Nanobody substitutions against an archaeal ubiquitin-like domain-containing protein

The target is a ubiquitin-like domain-containing protein from Archaea, possibly a single domain of it: MMHMQNQEENNMPTYTVTVADSTGDTQVQMTRPEIVATAAETKAWIFVDDRLVDASTLNDNQLNTADAIRLMPGLVGGQ

The starting binder is a nanobody, numbered sequentially along its chain: QVQLQESGGGLVQAGGSLRLSCTTSGFTLGNELLSWFRQAPGEEREFVGAIFSGYGITDYADSVEGRFTISRDNAKNTFYLQMNSLKTEDTAVYYCARMDMDNIESIMSASPDVWGQGTQVTVSS

Predicted starting complex, target first:
Amino acid sequence: MMHMQNQEENNMPTYTVTVADSTGDTQVQMTRPEIVATAAETKAWIFVDDRLVDASTLNDNQLNTADAIRLMPGLVGGQ
Amino acid sequence: QVQLQESGGGLVQAGGSLRLSCTTSGFTLGNELLSWFRQAPGEEREFVGAIFSGYGITDYADSVEGRFTISRDNAKNTFYLQMNSLKTEDTAVYYCARMDMDNIESIMSASPDVWGQGTQVTVSS
């Protein structure tokens, strides 16, 4: 009985996220909670199809229909 | 017509405090990206800070971090720049601005779509 199937891990969709830094852009697969946590940790701002979005209201519907999801550090001034 | 109007500028001694206001019209403050810039004589206009949504997502220039705070009152269509521990190098014309949230390139290049007219802040030693 040790290995009851845990279906929750298989139900978390991942999204291709472009993470910008000083060396360029890197694409990473992230779940929605990972996007939110990474943005908070790195003080990055979240863009969905070039529109700035609030991490507290980000949902999977926005992400599922998005062509581009980006995390951008240093929102204004890009420092 | 979208308009921004700064007020609250003036003369203040170094170490003092001043609060600037930016009253907006022609749009709802709600979920907008709002910013403050400043320009000293003979210098380029520089970013001071920005606030996104009412939940206090903010970004500040290193030179003002810890001393300046942006806040907003959506019911009054007004947002604020609280300036504490003022230094003579803070002397400038201060502008409020709205950033185009649908244009990541304009945001990253500090190119707001609407500017206010500016208010003078002079910090004396």

All structures and changes in binding described here are computed predictions, not measurements.

Q: In trial 1, the reference (the best design so far) is the starting nanobody. Does L33Y/F52Y improve binding to the target?

A: No, it makes predicted binding far worse. The binder's L33, in CDR1, rests against target W45, L52 and L75, while its F52, in CDR2, covers target W45, L52, V53 and D54. The variant has no reliable docked position. Both tyrosines bring a hydroxyl and extra bulk to a largely hydrophobic patch, a plausible mismatch, but this trial cannot divide the blame between them.

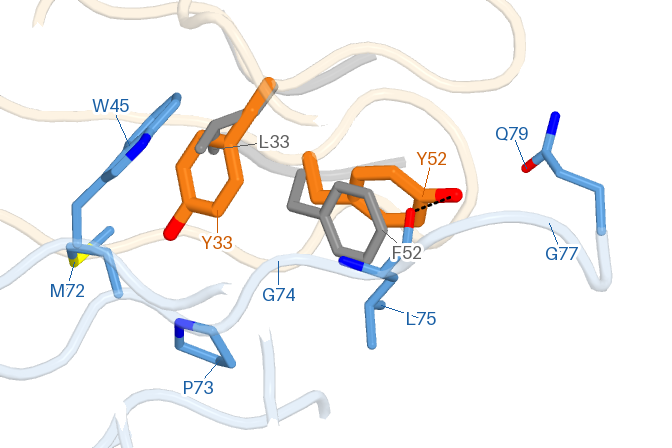
L33Y/F52Y near target W45, M72 and L75, with the old binder laid onto the new pose, old side chains in gray, new ones in orange and target residues in blue. Each close-up shows one of several predicted models, with close polar atoms joined by dashes; the description keeps to bonds found in a majority of the models.

Q: Would the F52W variant of trial 2 outcompete the reference for the target?

A: No, it is predicted to lose by a wide margin. The binder's phenylalanine fits against target W45 and the stretch from L52 to D54, whereas with tryptophan the binding arrangement becomes uncertain. Aromatic character alone seems insufficient, perhaps because the larger ring fits poorly.

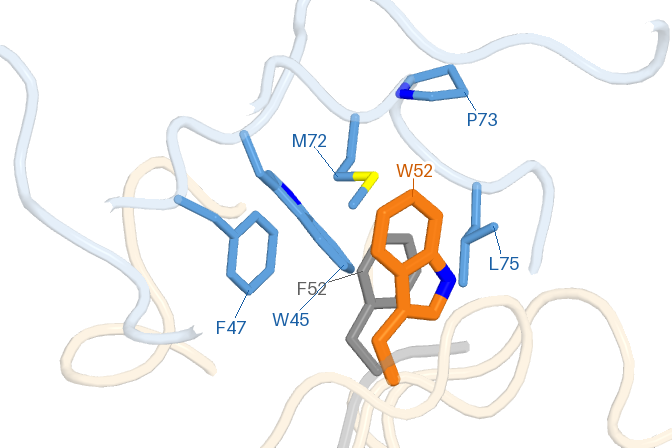
F52W with target W45, F47, M72 and L75, the old binder overlaid on the new pose.

Q: In trial 3, is M101E likely to strengthen binding?

A: No, it is expected to weaken it greatly. M101, in the binder's CDR3, forms a backbone-to-backbone hydrogen bond with target L52, and the variant cannot be placed with confidence. Glutamate has the same backbone groups, so its charge is the likelier problem: the target segment it faces includes the acidic D50 and D54.

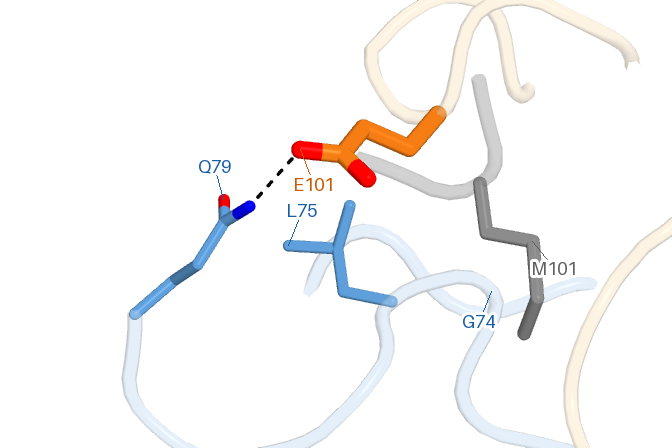
M101E with target G74, L75 and Q79, the old binder overlaid on the new pose.

Q: Is the D59Y version in trial 4 a better binder than the reference?

A: No, it is predicted to be a much poorer one. The binder's D59, in CDR2, lies against target W45 and hydrogen-bonds to the backbone of target L75. Tyrosine yields no dependable complex. Its long aromatic side chain probably cannot put an oxygen where the short carboxylate does.

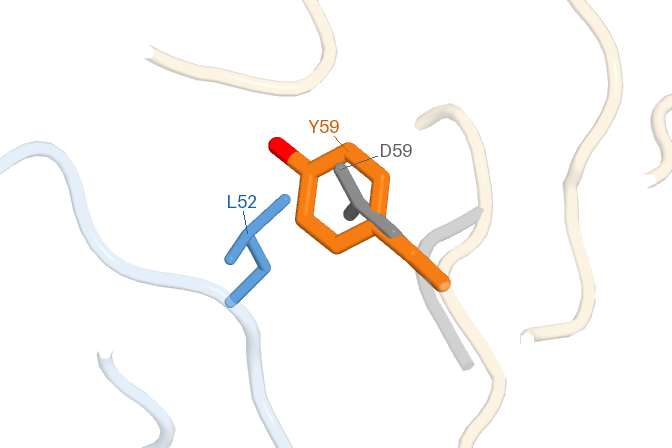
D59Y with target L52, the old binder overlaid on the new pose.

Q: Would D59L, in trial 5, make this nanobody worse or better at binding the target?

A: Far worse, by prediction. Leucine is closer to aspartate in size and could in principle lie against target W45, but its side chain cannot hydrogen-bond to target L75. Again the docking is uncertain, which suggests that this position needs aspartate's polar chemistry.

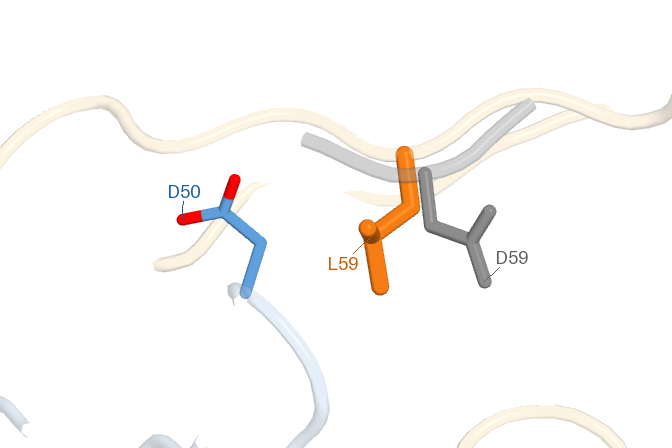
D59L with target D50, the old binder overlaid on the new pose.

Q: In trial 6, does F52L improve binding?

A: No, modelled binding is much worse. The substitution removes the ring that spans target W45, L52, V53 and D54, and no trustworthy pose remains. With its neighbours unchanged, the smaller leucine may cover too little of that surface.

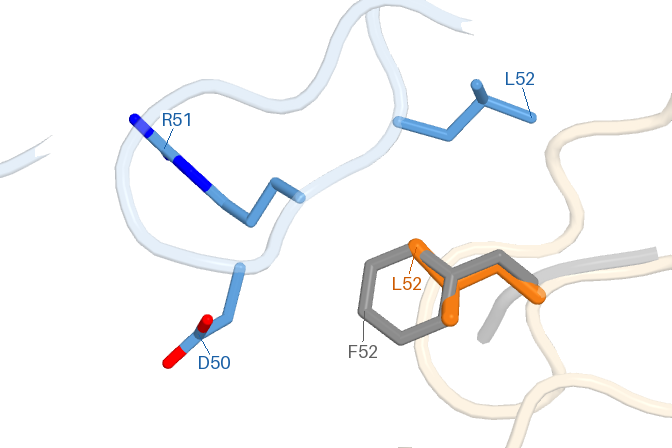
F52L with target D50, R51 and L52, the old binder overlaid on the new pose.

Q: Would the F52Y variant of trial 7 outcompete the reference?

A: No, it is expected to lose heavily. Just one hydroxyl is added to the ring beside target W45 and L52, yet the complex becomes uncertain. The hydroxyl may lack room or a hydrogen-bond partner. This substitution alone could account for trial 1, leaving the effect of L33Y unknown.

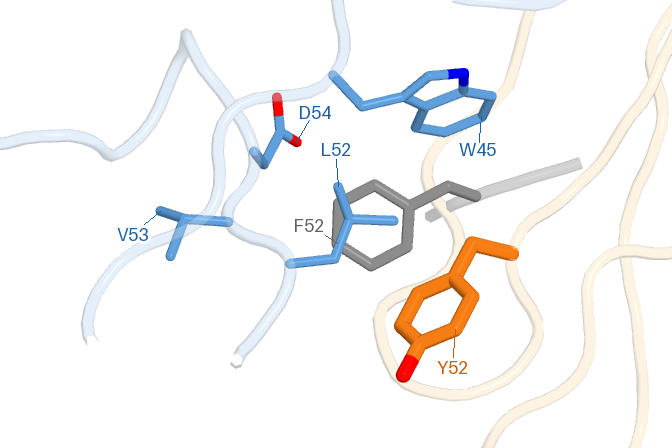
F52Y beside target W45, L52, V53 and D54.

Q: In trial 8, is F52L/Y55D likely to strengthen binding?

A: No, it is predicted to be about neutral, and the reference stays. The binder's new L52 touches target W45 and D54 but no longer reaches target L52 or V53. In CDR2, Y55 only grazes target D54 and S56, whereas D55 hydrogen-bonds to the target's S56 side chain and to its backbone at A55 and S56. Binder I104 also gains a backbone hydrogen bond with target D50.

Since F52L alone is very damaging, Y55D appears to compensate, plausibly through these bonds and despite placing a like charge against target D54.

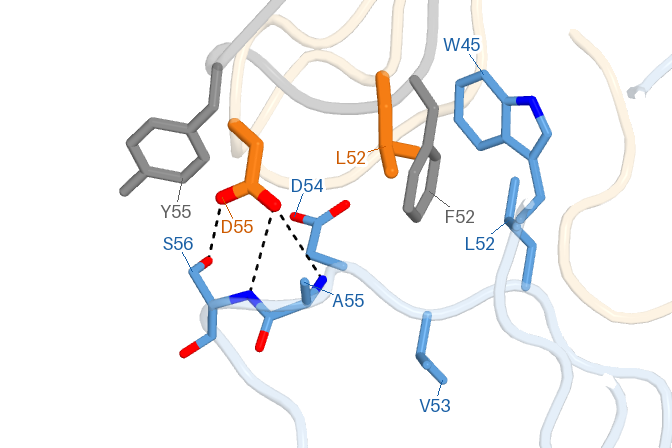
F52L/Y55D beside target W45, L52, D54, A55 and S56.

Q: Is the Y55S/I57Q version in trial 9 a better binder than the reference?

A: Yes, it is predicted to be better, and it becomes the reference. In place of tyrosine's glancing contact, binder S55 hydrogen-bonds to target D54 through both backbone and side chain. Nearby in CDR2, I57 leans on target W45, while Q57 only brushes A44 and W45. Binder M101 gains contact with target V53 and binder I107 with target L52, while binder F52 loses target V53 and binder I104 loses target M72.

A small hydrogen-bond donor plausibly suits the target's aspartate, but neither substitution is tested alone, so the credit belongs to the pair.

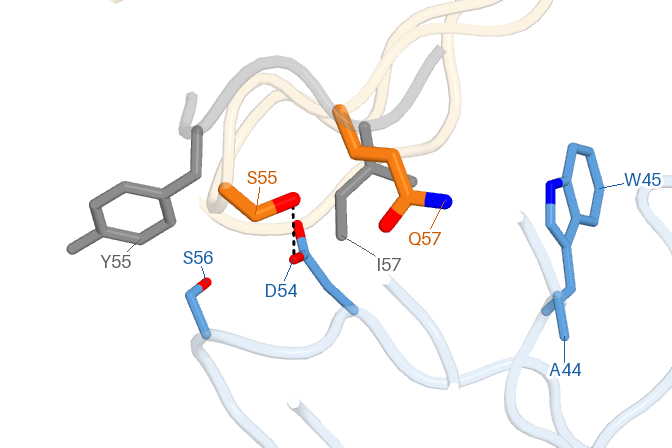
Y55S/I57Q with target A44, W45, D54 and S56, the old binder overlaid on the new pose.

Q: Would M101R, in trial 10, make binding worse or better?

A: Better, by prediction, and it is carried forward. In the reference, binder M101 lies along target L52, V53 and D54. Arginine keeps the backbone pairing with L52 and adds another hydrogen bond to that residue's backbone. The pose shifts: binder L33 meets target L75, Q57 settles on target W45 and D59 bonds to the target's L75 backbone, while binder G54 and S55 lose their bonds to target D54.

Taken with M101E, this suggests that positive charge suits this acidic stretch, though the shift may also contribute.

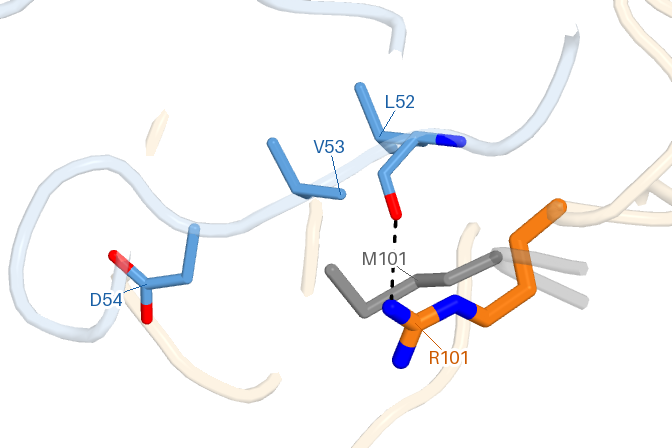
M101R beside target L52, V53 and D54.

Q: In trial 11, does I104L improve binding?

A: Yes, predicted binding improves, and this variant becomes the reference. In CDR3, both residues sit against target F47 and D50 and pair with the D50 backbone, but leucine gives up isoleucine's contact with target M72. The contacts do not explain the gain. Moving the side-chain branch away from the backbone may ease the fit.

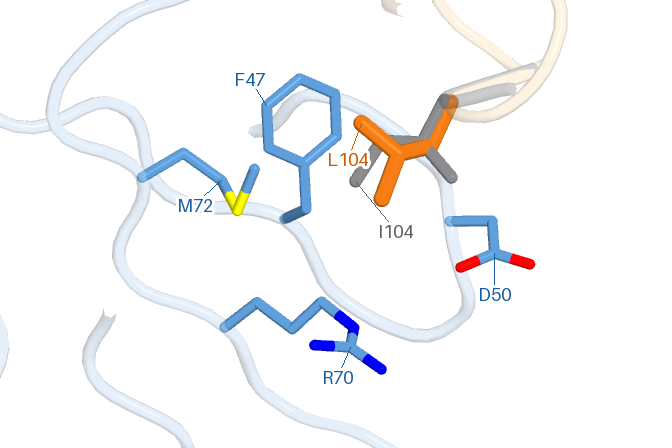
I104L beside target F47, D50, R70 and M72.

Q: Would the R101K variant of trial 12 outcompete the reference?

A: Plausibly not; they are predicted to be evenly matched, so R101 stays. Lysine keeps the backbone pairing and packing with target L52 but lacks arginine's additional hydrogen bond. That bond therefore seems less important than the long, positively charged side chain the two share.

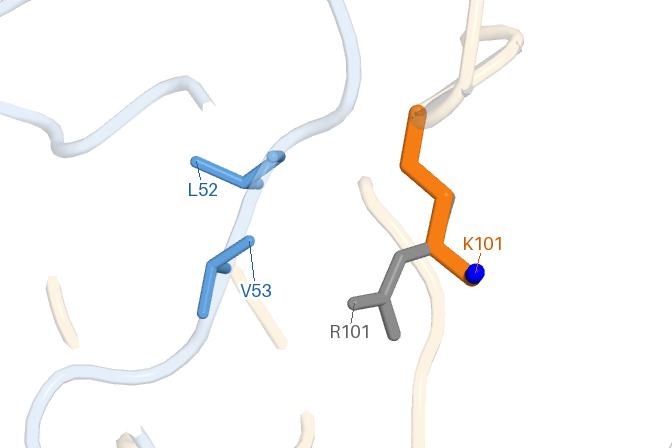
R101K beside target L52 and V53.

Q: In trial 13, is D102Y likely to strengthen binding?

A: No, the computed effect is roughly neutral, and D102 is kept. Either residue at this CDR3 position lies against target R51, although with tyrosine the binder's N103 loses its backbone bond to target D50. The starting design's salt bridge between D102 and target R51 is already absent from the reference, which may be why the charge is dispensable.

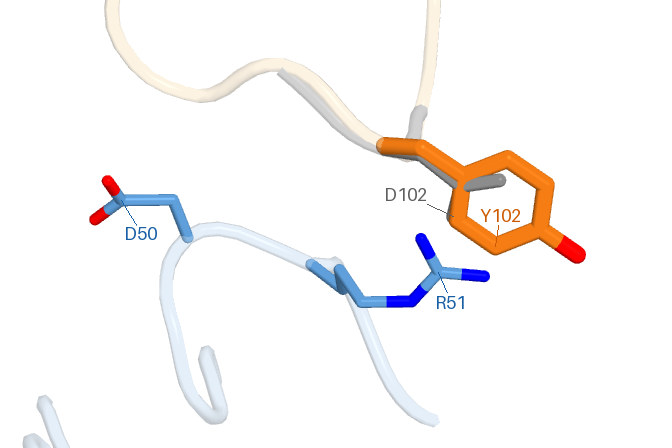
D102Y beside target D50 and R51.

Q: Is the A110I version in trial 14 a better binder than the reference?

A: No, it is predicted to be far poorer. A110, in CDR3, only skims target V76, and isoleucine finds no consistent target contact. Binder L33, D102 and L104 lose their packing against target L52, R51 and D50 respectively, though CDR2 gains contacts with target V53 and D54. The harm is probably indirect, with the added bulk disturbing how CDR3 sits.

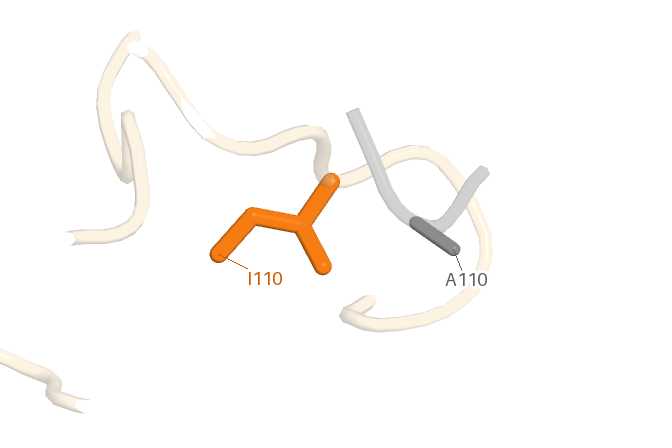
A110I with the old binder overlaid on the new pose and no target residue near enough to draw.

Q: Would R101I/I107M, in trial 15, make binding worse or better?

A: Much worse, by prediction. Binder I101 retains the backbone pairing and packing with target L52, without arginine's charge or extra hydrogen bond. Further along CDR3, I107 touches target F47 and L75, whereas M107 touches F47 and L52. Binder D59 also loses its packing against target L75. The lost charge and the looser hold on L75 are both candidate causes, and this trial cannot separate them.

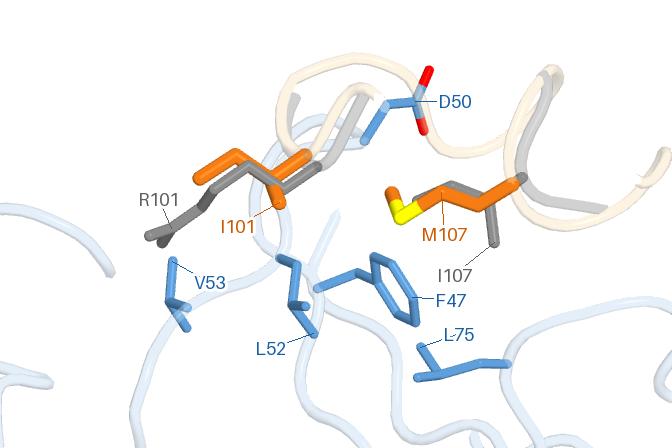
R101I/I107M beside target F47, D50, L52, V53 and L75.

Q: In trial 16, does M108Q improve binding?

A: No, it makes predicted binding worse. The binder's M108, in CDR3, rests on target M72, while glutamine instead meets G78 and Q79 at the end of the target chain. Binder L33 loses target L52 and L75, and D102 loses target R51, although CDR2 gains contacts with target V53 and D54. A polar amide is probably a poor partner for the hydrophobic M72.

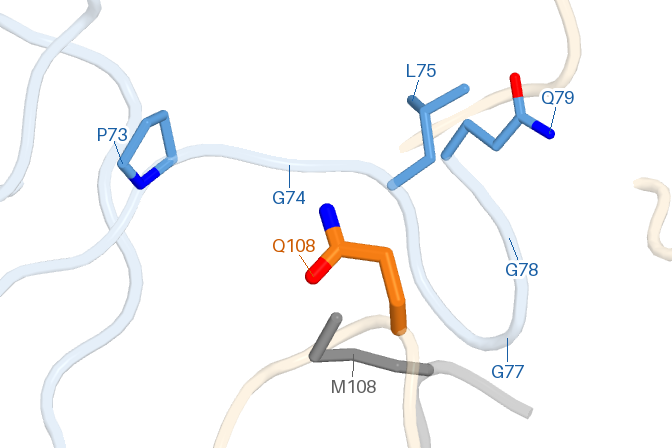
M108Q with target L75, G78 and Q79, the old binder overlaid on the new pose.

Q: Would the I107E variant of trial 17 outcompete the reference?

A: No, it is expected to fall far behind. Binder I107 nestles against target F47 and L75, and with glutamate no reliable complex emerges. The likely reason is the cost of stripping water from a carboxylate between two nonpolar side chains.

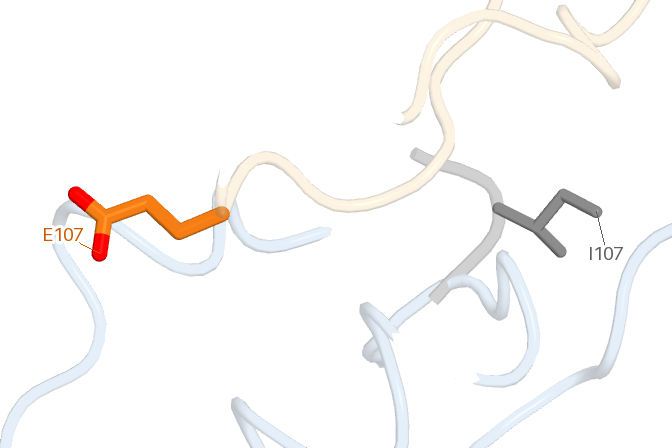
I107E with the old binder overlaid on the new pose and no target residue near enough to draw.

Q: In trial 18, is D59K/D102G likely to strengthen binding?

A: No, it is predicted to weaken it sharply. Binder D59 touches target W45, G74 and L75 and bonds to the L75 backbone. K59 keeps W45 but bonds to the target's A44 backbone instead, while binder G102 scarcely reaches target D50 and R51. As the pose shifts, the binder's framework F47 gains target W45 and L75, which binder F52 and L33 respectively lose. Either the relocated bond or the lost side chain against R51 could contribute.

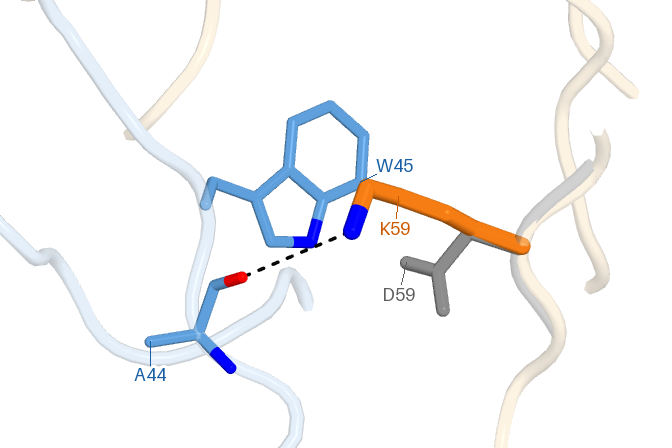
D59K with target A44 and W45, the old binder overlaid on the new pose.

Q: Is the D59R version in trial 19 a better binder than the reference?

A: No, it is predicted to be much poorer. Arginine leaves target G74 and L75, lies against K43 and W45, and bonds to the backbone of K43 and A44. The pose shifts, and new contacts include a salt bridge from binder E65 to target K43. However, binder L33 loses target L75, and binder Q57 loses target A44 and W45. Together with the other substitutions at position 59, this suggests that aspartate's bond to the L75 backbone is hard to replace.

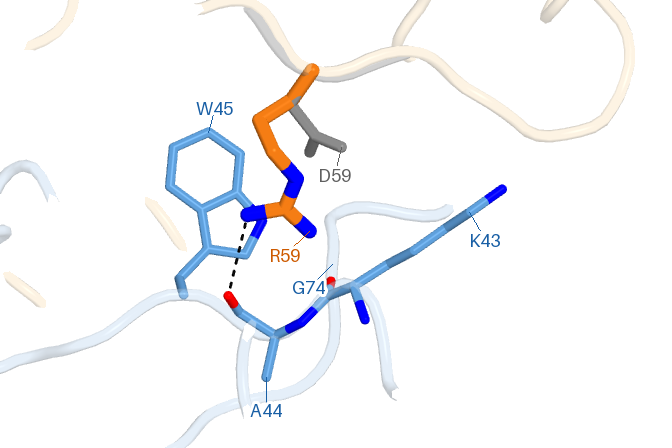
D59R beside target K43, A44, W45 and G74.

The best design overall comes from trial 11, carries Y55S/I57Q/M101R/I104L, and is predicted to bind far better than the start, with a confidently modelled interface: QVQLQESGGGLVQAGGSLRLSCTTSGFTLGNELLSWFRQAPGEEREFVGAIFSGSGQTDYADSVEGRFTISRDNAKNTFYLQMNSLKTEDTAVYYCARMDRDNLESIMSASPDVWGQGTQVTVSS

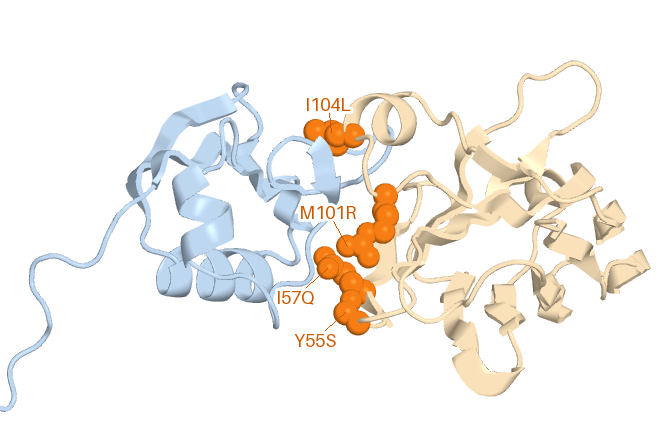
The whole final complex, with the target in pale blue, the binder in pale orange and the side chains of Y55S/I57Q/M101R/I104L as orange spheres.

The predictions favor a binder that covers the target's hydrophobic surface with well-fitted nonpolar side chains. Binder L33 and F52 share target W45 and L52, and phenylalanine beats every single substitution tried at position 52. In CDR3, they favor leucine at 104 against target F47, isoleucine at 107 against target F47 and L75, and methionine at 108 against target M72. The binder's framework F47 adds contact with target V76.

Among polar residues, the predictions favor aspartate at binder position 59 for the target's L75 backbone, serine and glutamine together at 55 and 57, and arginine or lysine at 101, where CDR3 pairs with the target backbone at D50 and L52. Position 102 accepts aspartate or tyrosine against target R51. They disfavor a larger ring at 52, replacement of D59, negative charge at 101 or 107, a polar amide at 108 and added bulk at 110.